# Minibinder design against a thioredoxin-dependent peroxiredoxin

The target is a thioredoxin-dependent peroxiredoxin from the Asgard group.

Target sequence: MSGGLQTGSKAPDFTLLEAPGKSITLSKELEKGPVVLVFYPADFSSTCQEELCTFRDAIATYNKLGANVFGISVDGIFSHAEFKKKNNLQFPLLSDWEKKTIHDYDIVLPDLAGMKEVAKRSVFVIGQDEVIKYAWVSDNPGKLPPFDKVKKAVEELSK

Starting binder sequence: DEEEDRAEWEREFAEDMAKIAERMIKALAKLPDKSDEAREELEYWKTLLRIARERLAELDAAQ

Predicted starting complex, target first:
């Protein structure tokens, strides 16, 4: 219905900036443990703030399960720095500035109030074998992910 | 009621976009010796501010 890569697909690799001169490569992070990718349309949306603050409040739970959380949007690294500061986010926000990653994950929202090609709100839980274990993708930028199902998917990986 | 919810969400989104764009433009303009990334982001926010204002004007005209 909403598109996006499905459970069982190999997660496309990426190297994206977290901050000036600091990048994150998915395949290297997967060597450390499972990864939760939280794609969102834009930093300045109240829905995006609510979503990321919910992951912030649960971050200790995800870390105890061995999973690292990364937010991803097409916004620049300076916008991400302000967004992290405003909301006291303690997990990295990655800049898909060139928009390659949203195309690779098949989650392009073509137009959002005049912004062209932003990320559909989505969550991917990826195992250390680089396979997508859980995928949720929404065409509705106002719809929050099912947080309990995301947590459950990570729990299943930690056994 | 989804149509009403969509219109209200789009207005809120455009208002938020304008506010943060104004703040980001001021913050980025103050940086000395801007990197290429900072210059690109500054122009991006100027574009977003224009888009947000146009969208808000469209929404106001539809009233």
């Amino acid at each position: 219905m909403s598109g996006g890569l499905q459970t069982g697909s190999k997660a496309p690799d990426f190297t994206l900036l977290e901050a000036p001169g600091k990048s994150i490569t998915l395949s290297k992070e997967l060597e450390k443990g499972p990864v939760v990718l939280v794609f969102y349309p834009a930093d300045f949306s109240s829905t995006c703030q609510e979503e990321l603050c919910t992951f912030r409040d649960a971050i200790a739970t995800y870390n105890k399960l061995g999973a690292n959380v990364f937010g991803i949007s097409v916004d620049g690294i300076f916008s991400h720095a302000e967004f992290k500061k405003k909301n006291n986010l303690q997990f990295p926000l990655l800049s898909d500035w060139e928009k390659k990653t949203i195309h690779d994950y098949d989650i392009v929202l073509p137009d959002l109030a005049g912004m062209k090609e932003v990320a559909k709100r989505s969550v991917f839980v990826i195992g250390q074998d680089e396979v997508i274990k859980y995928a949720w993708v929404s065409d509705n930028p106002g719809k929050l992910p099912p947080f309990d199902k995301v947590k459950k998917a990570v729990e299943e990986l930690s056994k | 009621d989804e149509e009403e919810d969509r219109a209200e969400w789009e207005r809120e989104f455009a208002e938020d976009m304008a506010k943060i764009a104004e703040r980001m433009i001021k913050a980025l303009a103050k940086l000395p010796d801007k990197s290429d990334e900072a210059r690109e982001e500054l122009e991006y926010w100027k574009t977003l501010l224009r888009i947000a204002r146009e969208r808000l004007a469209e929404l106001d005209a539809a009233q």

All structures and binding changes here are computed predictions, not measurements.

## Trial 1: A38I

A38I, placed in the starting design, unfavorably shifts predicted binding. The binder's A38, in helix 2, rests against the target's F78. With isoleucine there, the model cannot place the binder reliably, which suggests too little room for a branched side chain. The starting sequence remains the working design.

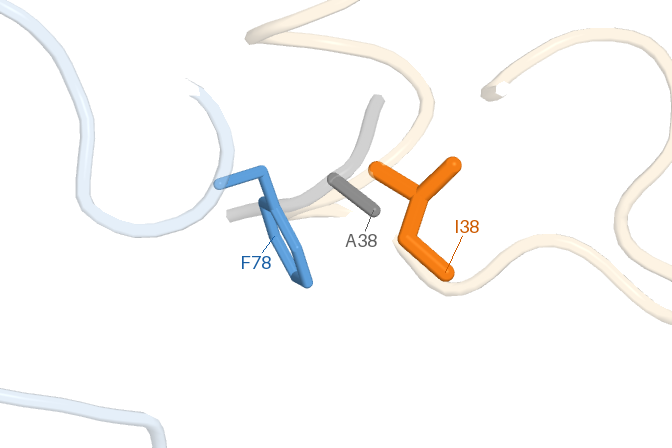
A38I beside target F78, with the old side chain in gray, the new one in orange and the target in blue. These views use one predicted model apiece and draw its polar contacts as dashes; a bond that most other predictions lack is treated as absent in the text.

## Trial 2: D1N/A14L

Next to the working design, the D1N/A14L variant is predicted to bind better. Binder position 1, in a loop, has no lasting target contact in either form. In helix 1, leucine reaches target A113 where A14 had no steady partner, while binder E41 loses contact with target W97. The added nonpolar contact is a plausible cause, though neither replacement is tested alone. Both carry forward.

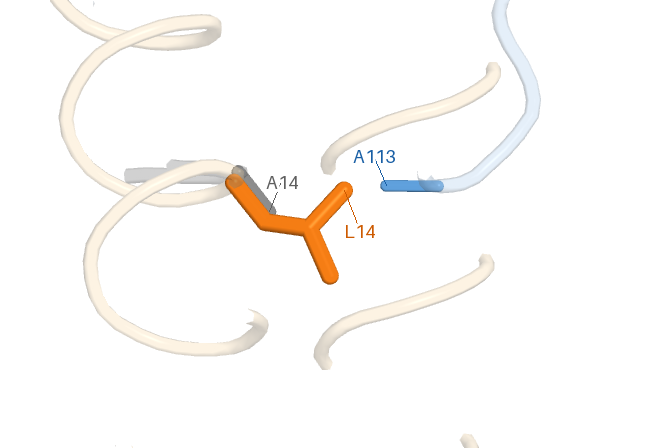
A14L with target A113.

## Trial 3: L14M/L48V

Think of L14M/L48V as a large downgrade to predicted binding. The binder's L14 lies against target A113, and its L48, in helix 2, against target M115. The variant yields no dependable bound arrangement. Flexible methionine or shorter valine could each loosen this packing, but their effects cannot be separated. Both leucines stay.

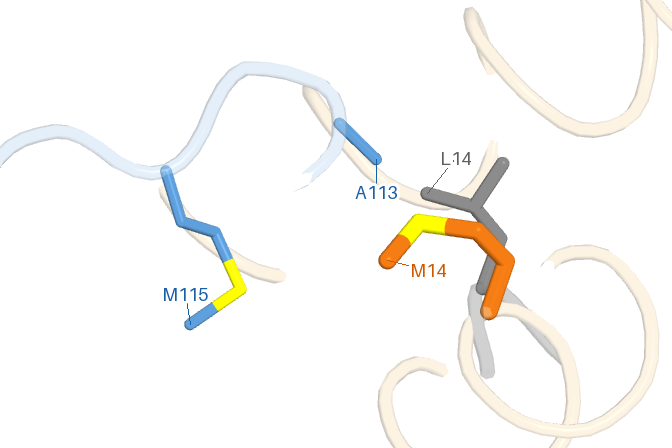
L14M with target A113 and M115.

## Trial 4: E10I

E10I vs. the working design: stronger predicted binding. In the binder's helix 1, E10 has no steady target contact, whereas isoleucine meets target A113. Binder R55 also settles against that alanine. A hydrocarbon side chain probably covers this small nonpolar residue better than a charged one can. E10I joins the working design.

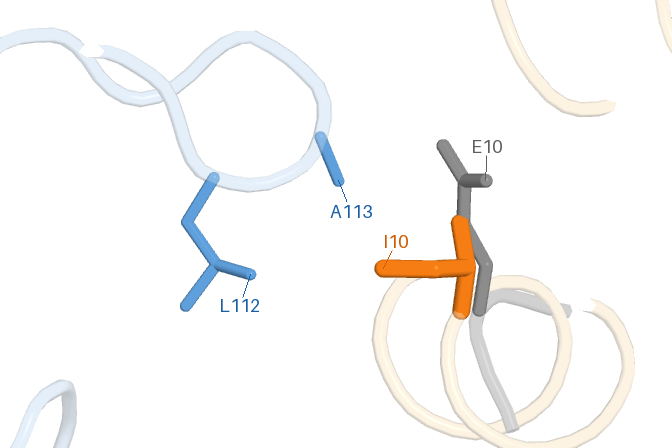
E10I with target L112 and A113.

## Trial 5: L14F

L14F, placed in the working design, shifts predicted binding very unfavorably. Leucine fits against target A113, but with phenylalanine the modelled complex becomes uncertain. Being hydrophobic is apparently not enough at this binder position, and the rigid ring may be the wrong shape. L14 stays.

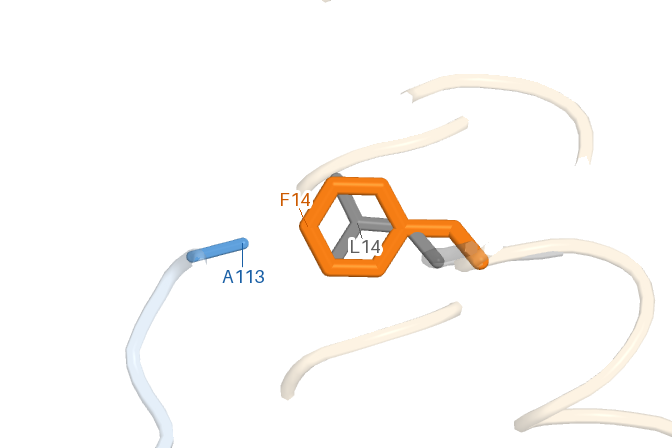
L14F with target A113.

## Trial 6: M17I

Next to the working design, the M17I variant is predicted to bind worse. The binder's M17, in helix 1, spans target F44 and M115, while isoleucine keeps only M115. Binder F13, D16 and W45 also lose F44, with D16 turning to target S45 and the backbone of S46. Methionine's unbranched reach seems to hold the packing around F44 together, and it is retained.

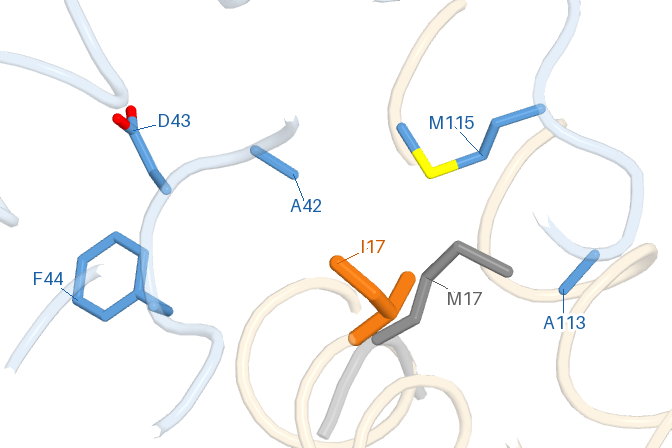
M17I with target A42, D43, F44, A113 and M115.

## Trial 7: Y44A

Think of Y44A as a neutral replacement for predicted binding. The binder's Y44, in helix 2, leans on target W97, and alanine still touches that tryptophan. The tyrosine ring therefore appears to add little. The working design keeps Y44.

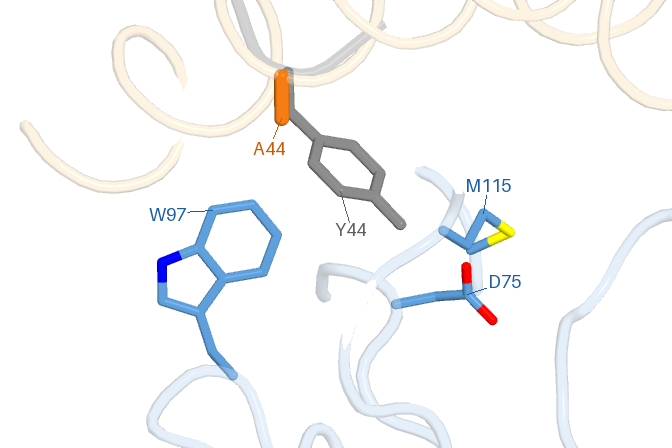
Y44A with target D75, W97 and M115.

## Trial 8: R55Q

R55Q vs. the working design: about equivalent in the prediction. The binder's R55, in helix 2, lies against target A113, which glutamine only grazes. Neither the positive charge nor close contact seems necessary here. R55Q is not carried forward.

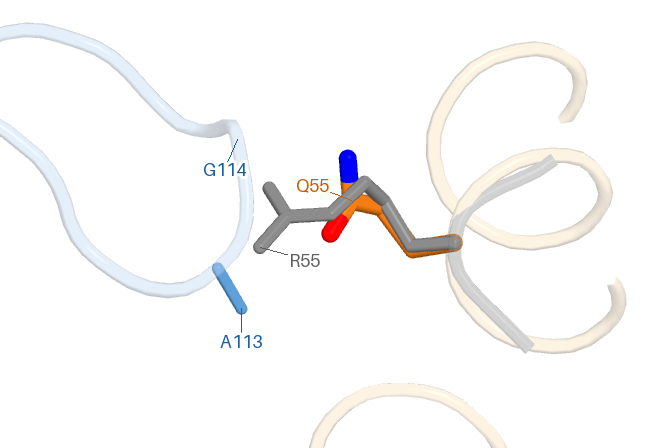
R55Q with target A113 and G114.

## Trial 9: Y44L/W45R

Y44L/W45R, placed in the working design, shifts predicted binding sharply for the worse. Binder Y44 contacts target W97, and its neighbor W45 covers target F44 and S79. The variant has no reliable placement on the target. Since position 44 tolerates alanine, suspicion falls on trading the broad tryptophan ring for a charge, although W45R is not tested alone. Neither replacement is kept.

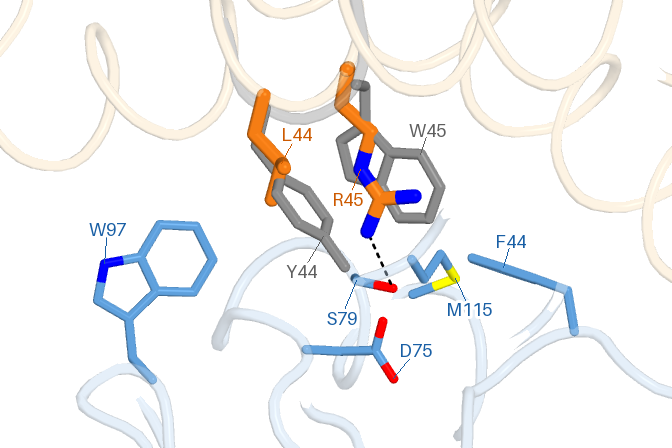
Y44L/W45R with target F44, D75, S79, W97 and M115.

## Trial 10: W9D

Next to the working design, the W9D variant is predicted to bind far worse. The binder's W9, in helix 1, hydrogen bonds to target T47 and nestles against T47, L112, P141 and G142. Aspartate holds none of these, and the contacts of binder I10 with target A113 and binder D16 with target F44 also disappear. Tryptophan likely anchors this end of the helix by combining a large surface with a hydrogen bond donor. W9 stays.

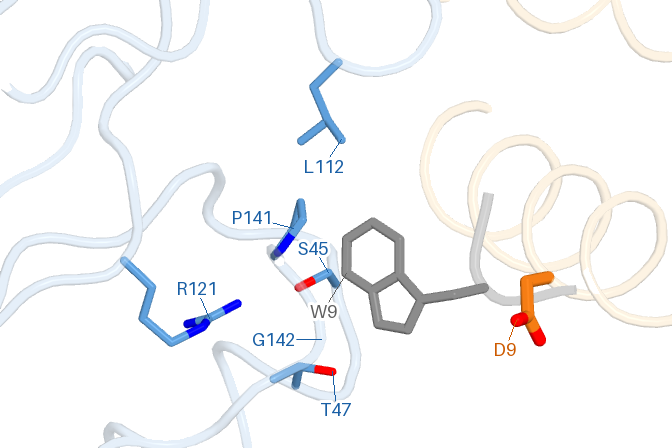
W9D with target S45, T47, L112, R121, P141 and G142.

## Trial 11: F13L

Think of F13L as a major downgrade to predicted binding. The binder's F13, in helix 1, sits among target A42, F44, S45, L112, A113 and M115, and leucine reaches only L112 and A113. Binder W9 loses its hydrogen bond to target T47, and binder I10 and D16 lose their packing. The full ring appears necessary to fill this site and seat its neighbors. F13 stays.

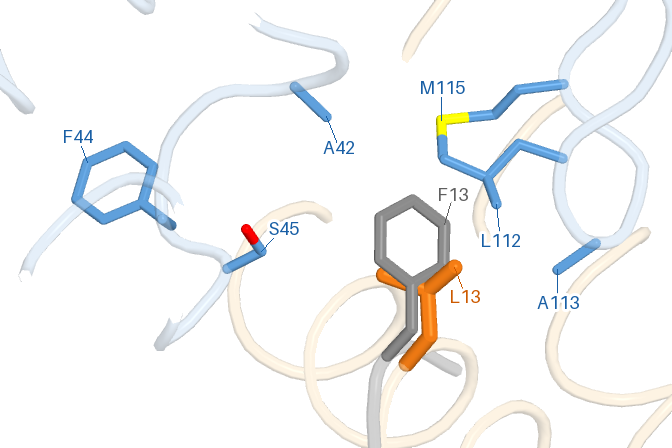
F13L with target A42, F44, S45, L112, A113 and M115.

## Trial 12: R23E

R23E vs. the working design: equivalent predicted binding. The binder's R23, in helix 1, sits near the like-charged target K86. Glutamate turns that into a salt bridge, while binder R55 loses contact with target A113. With target E82 also nearby, either charge may find both attraction and repulsion. R23 is retained.

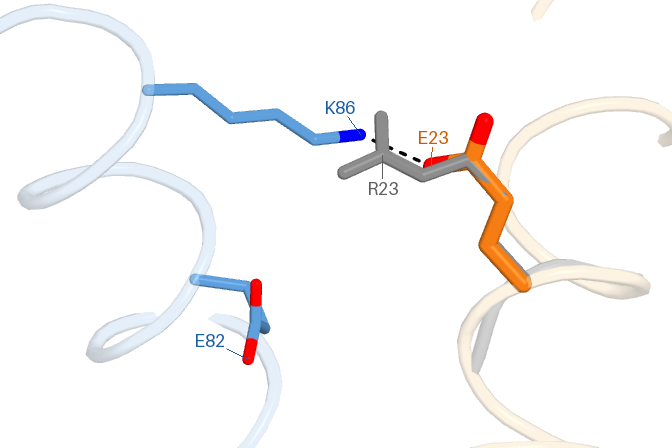
R23E with target E82 and K86.

## Trial 13: E37M

E37M, placed in the working design, favorably shifts predicted binding. The binder's E37, in helix 2, only brushes target F78. Methionine extends to target L17 and I77, and binder Y44 gains a hydrogen bond to target D75. A long nonpolar side chain plausibly suits these aliphatic residues, widening the hydrophobic interface. E37M carries forward.

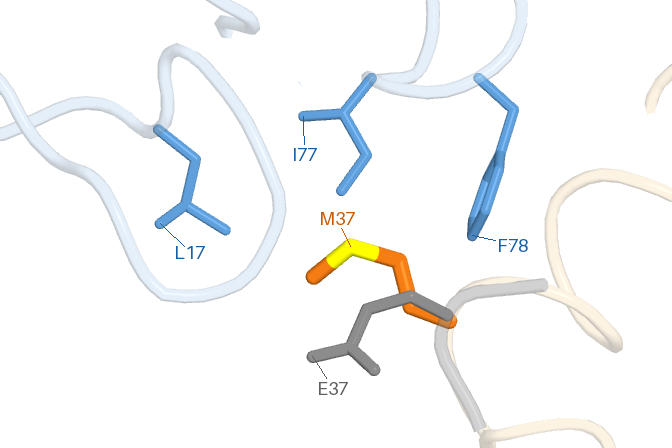
E37M with target L17, I77 and F78.

## Trial 14: Y44K

Next to the working design, the Y44K variant is predicted to bind about equally well. Lysine keeps the contact with target W97 and exchanges tyrosine's hydrogen bond to target D75 for one to the backbone of V74. As with alanine, this binder position seems undemanding. Y44 stays.

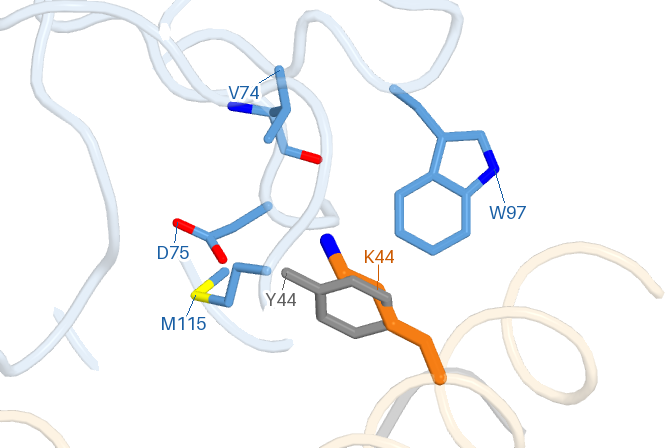
Y44K with target V74, D75, W97 and M115.

## Trial 15: D16I

Think of D16I as a downgrade to predicted binding. Aspartate and isoleucine both touch target F44 from the binder's helix 1, so the added hydrocarbon finds no new partner. Binder E41 loses a contact with target W97, but that also happens with the favorable D1N/A14L, so the contacts leave the decline unexplained. D16 stays.

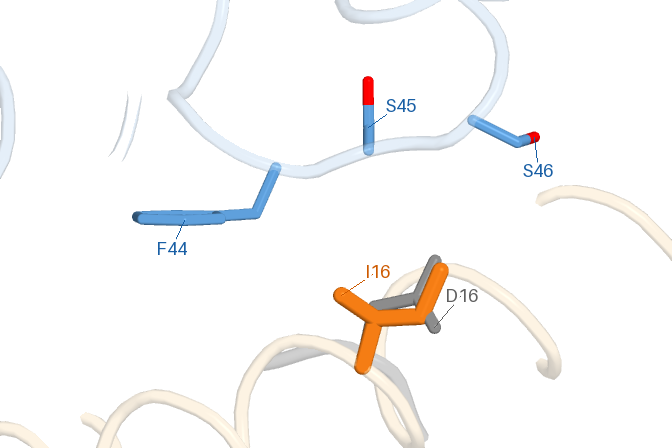
D16I with target F44, S45 and S46.

## Trial 16: R55M

R55M vs. the working design: much weaker predicted binding. Binder R55 at this stage only skims target A113 and G114, and methionine sits more closely against A113. The contacts do not account for the loss. Given that glutamine is tolerated, the position may prefer a polar side chain. R55 stays.

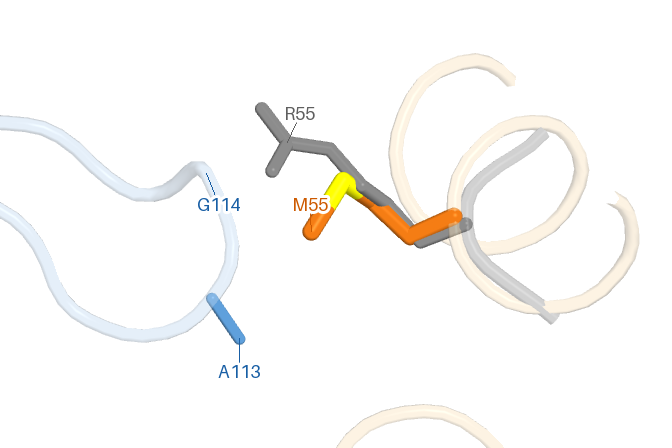
R55M with target A113 and G114.

## Trial 17: I20Q

I20Q, placed in the working design, moves predicted binding in a favorable direction. In the binder's helix 1, glutamine preserves isoleucine's contact with target F44 and adds a hydrogen bond to target S79. Binder R23 forms a salt bridge with target E82, while binder Y44 loses its bond to target D75. Glutamine may suit a spot bordered by both a ring and a hydroxyl. I20Q joins the working design.

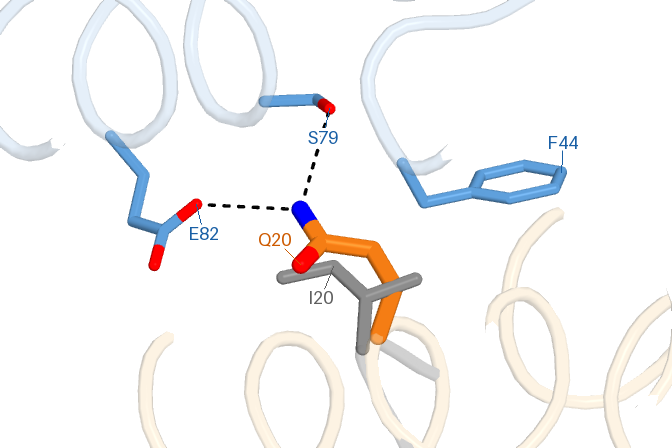
I20Q with target F44, S79 and E82.

## Trial 18: Y44A/L48K

Next to the working design, the Y44A/L48K variant is predicted to bind about as well. Binder A44 still touches target W97, and K48 takes over leucine's contact with target M115, probably through its hydrocarbon stem. The hydrogen bond from binder Q20 to target S79 is lost. Neither replacement is adopted.

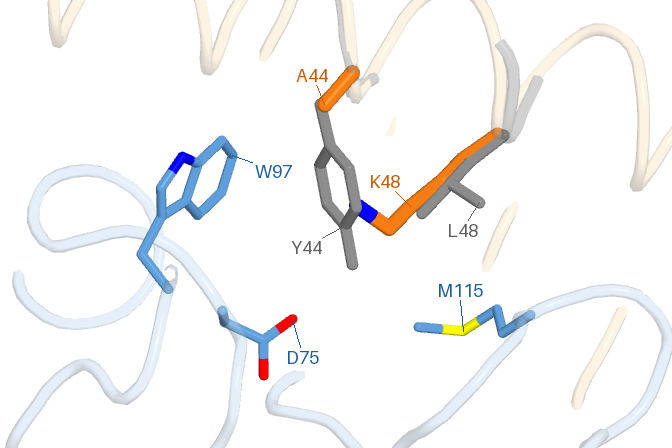
Y44A/L48K with target D75, W97 and M115.

## Trial 19: A38S

Think of A38S as neutral for predicted binding. Serine sits against target F78 as alanine does, which, alongside A38I, suggests that small size matters more than polarity here. Binder Q20 again loses its bond to target S79 at no evident cost, so that bond alone may not explain the benefit of I20Q. A38 stays.

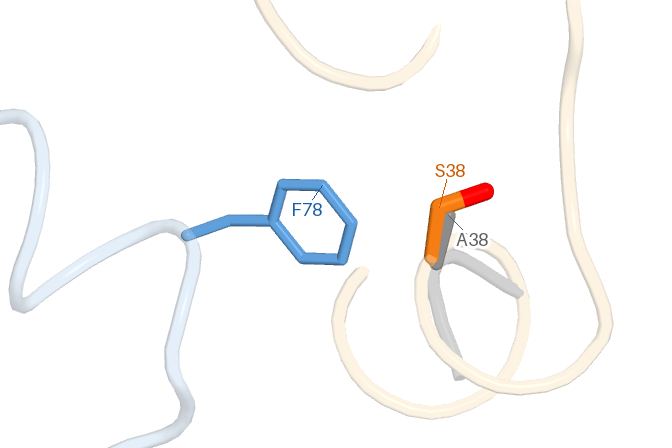
A38S with target F78.

## The final design

The best design carries D1N/E10I/A14L/I20Q/E37M. It is predicted to bind far better than the start, and its interface is modelled with confidence.

Final binder sequence: NEEEDRAEWIREFLEDMAKQAERMIKALAKLPDKSDMAREELEYWKTLLRIARERLAELDAAQ

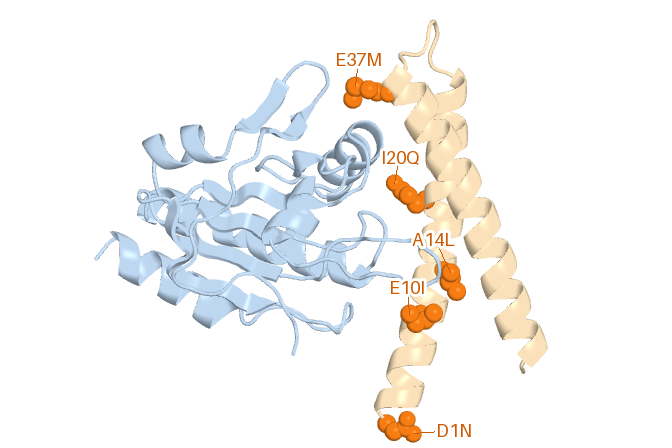
The whole final complex, with the target in pale blue, the binder in pale orange and side chains that differ from the start as orange spheres.

## What this target wants from a binder

The predictions favor a core built on helix 1: tryptophan at binder position 9 against target T47, L112 and P141, phenylalanine at 13 between target F44 and L112, and methionine at 17 across target F44 and M115. Binder W45 also covers target F44 and looks worth keeping, on less direct evidence.

Around that core, they favor aliphatic side chains at binder positions 10 and 14 over target A113, methionine at 37 toward target L17 and I77, glutamine at 20 near target F44 and S79, and a small residue at 38 facing target F78. Binder M24, L28 and E41 also contact target F78, and binder E12 and E40 hydrogen bond to target S46 and W97 respectively, but these positions are untested.

Binder position 23 accepts either charge, 44 accepts alanine or lysine, and 48 accepts lysine, at least alongside Y44A. The predictions argue against shrinking W9 or F13, branching at 17 or 38, and phenylalanine at 14. They also disfavor isoleucine at 16 and methionine at 55, so added hydrophobicity is expected to help only at selected positions.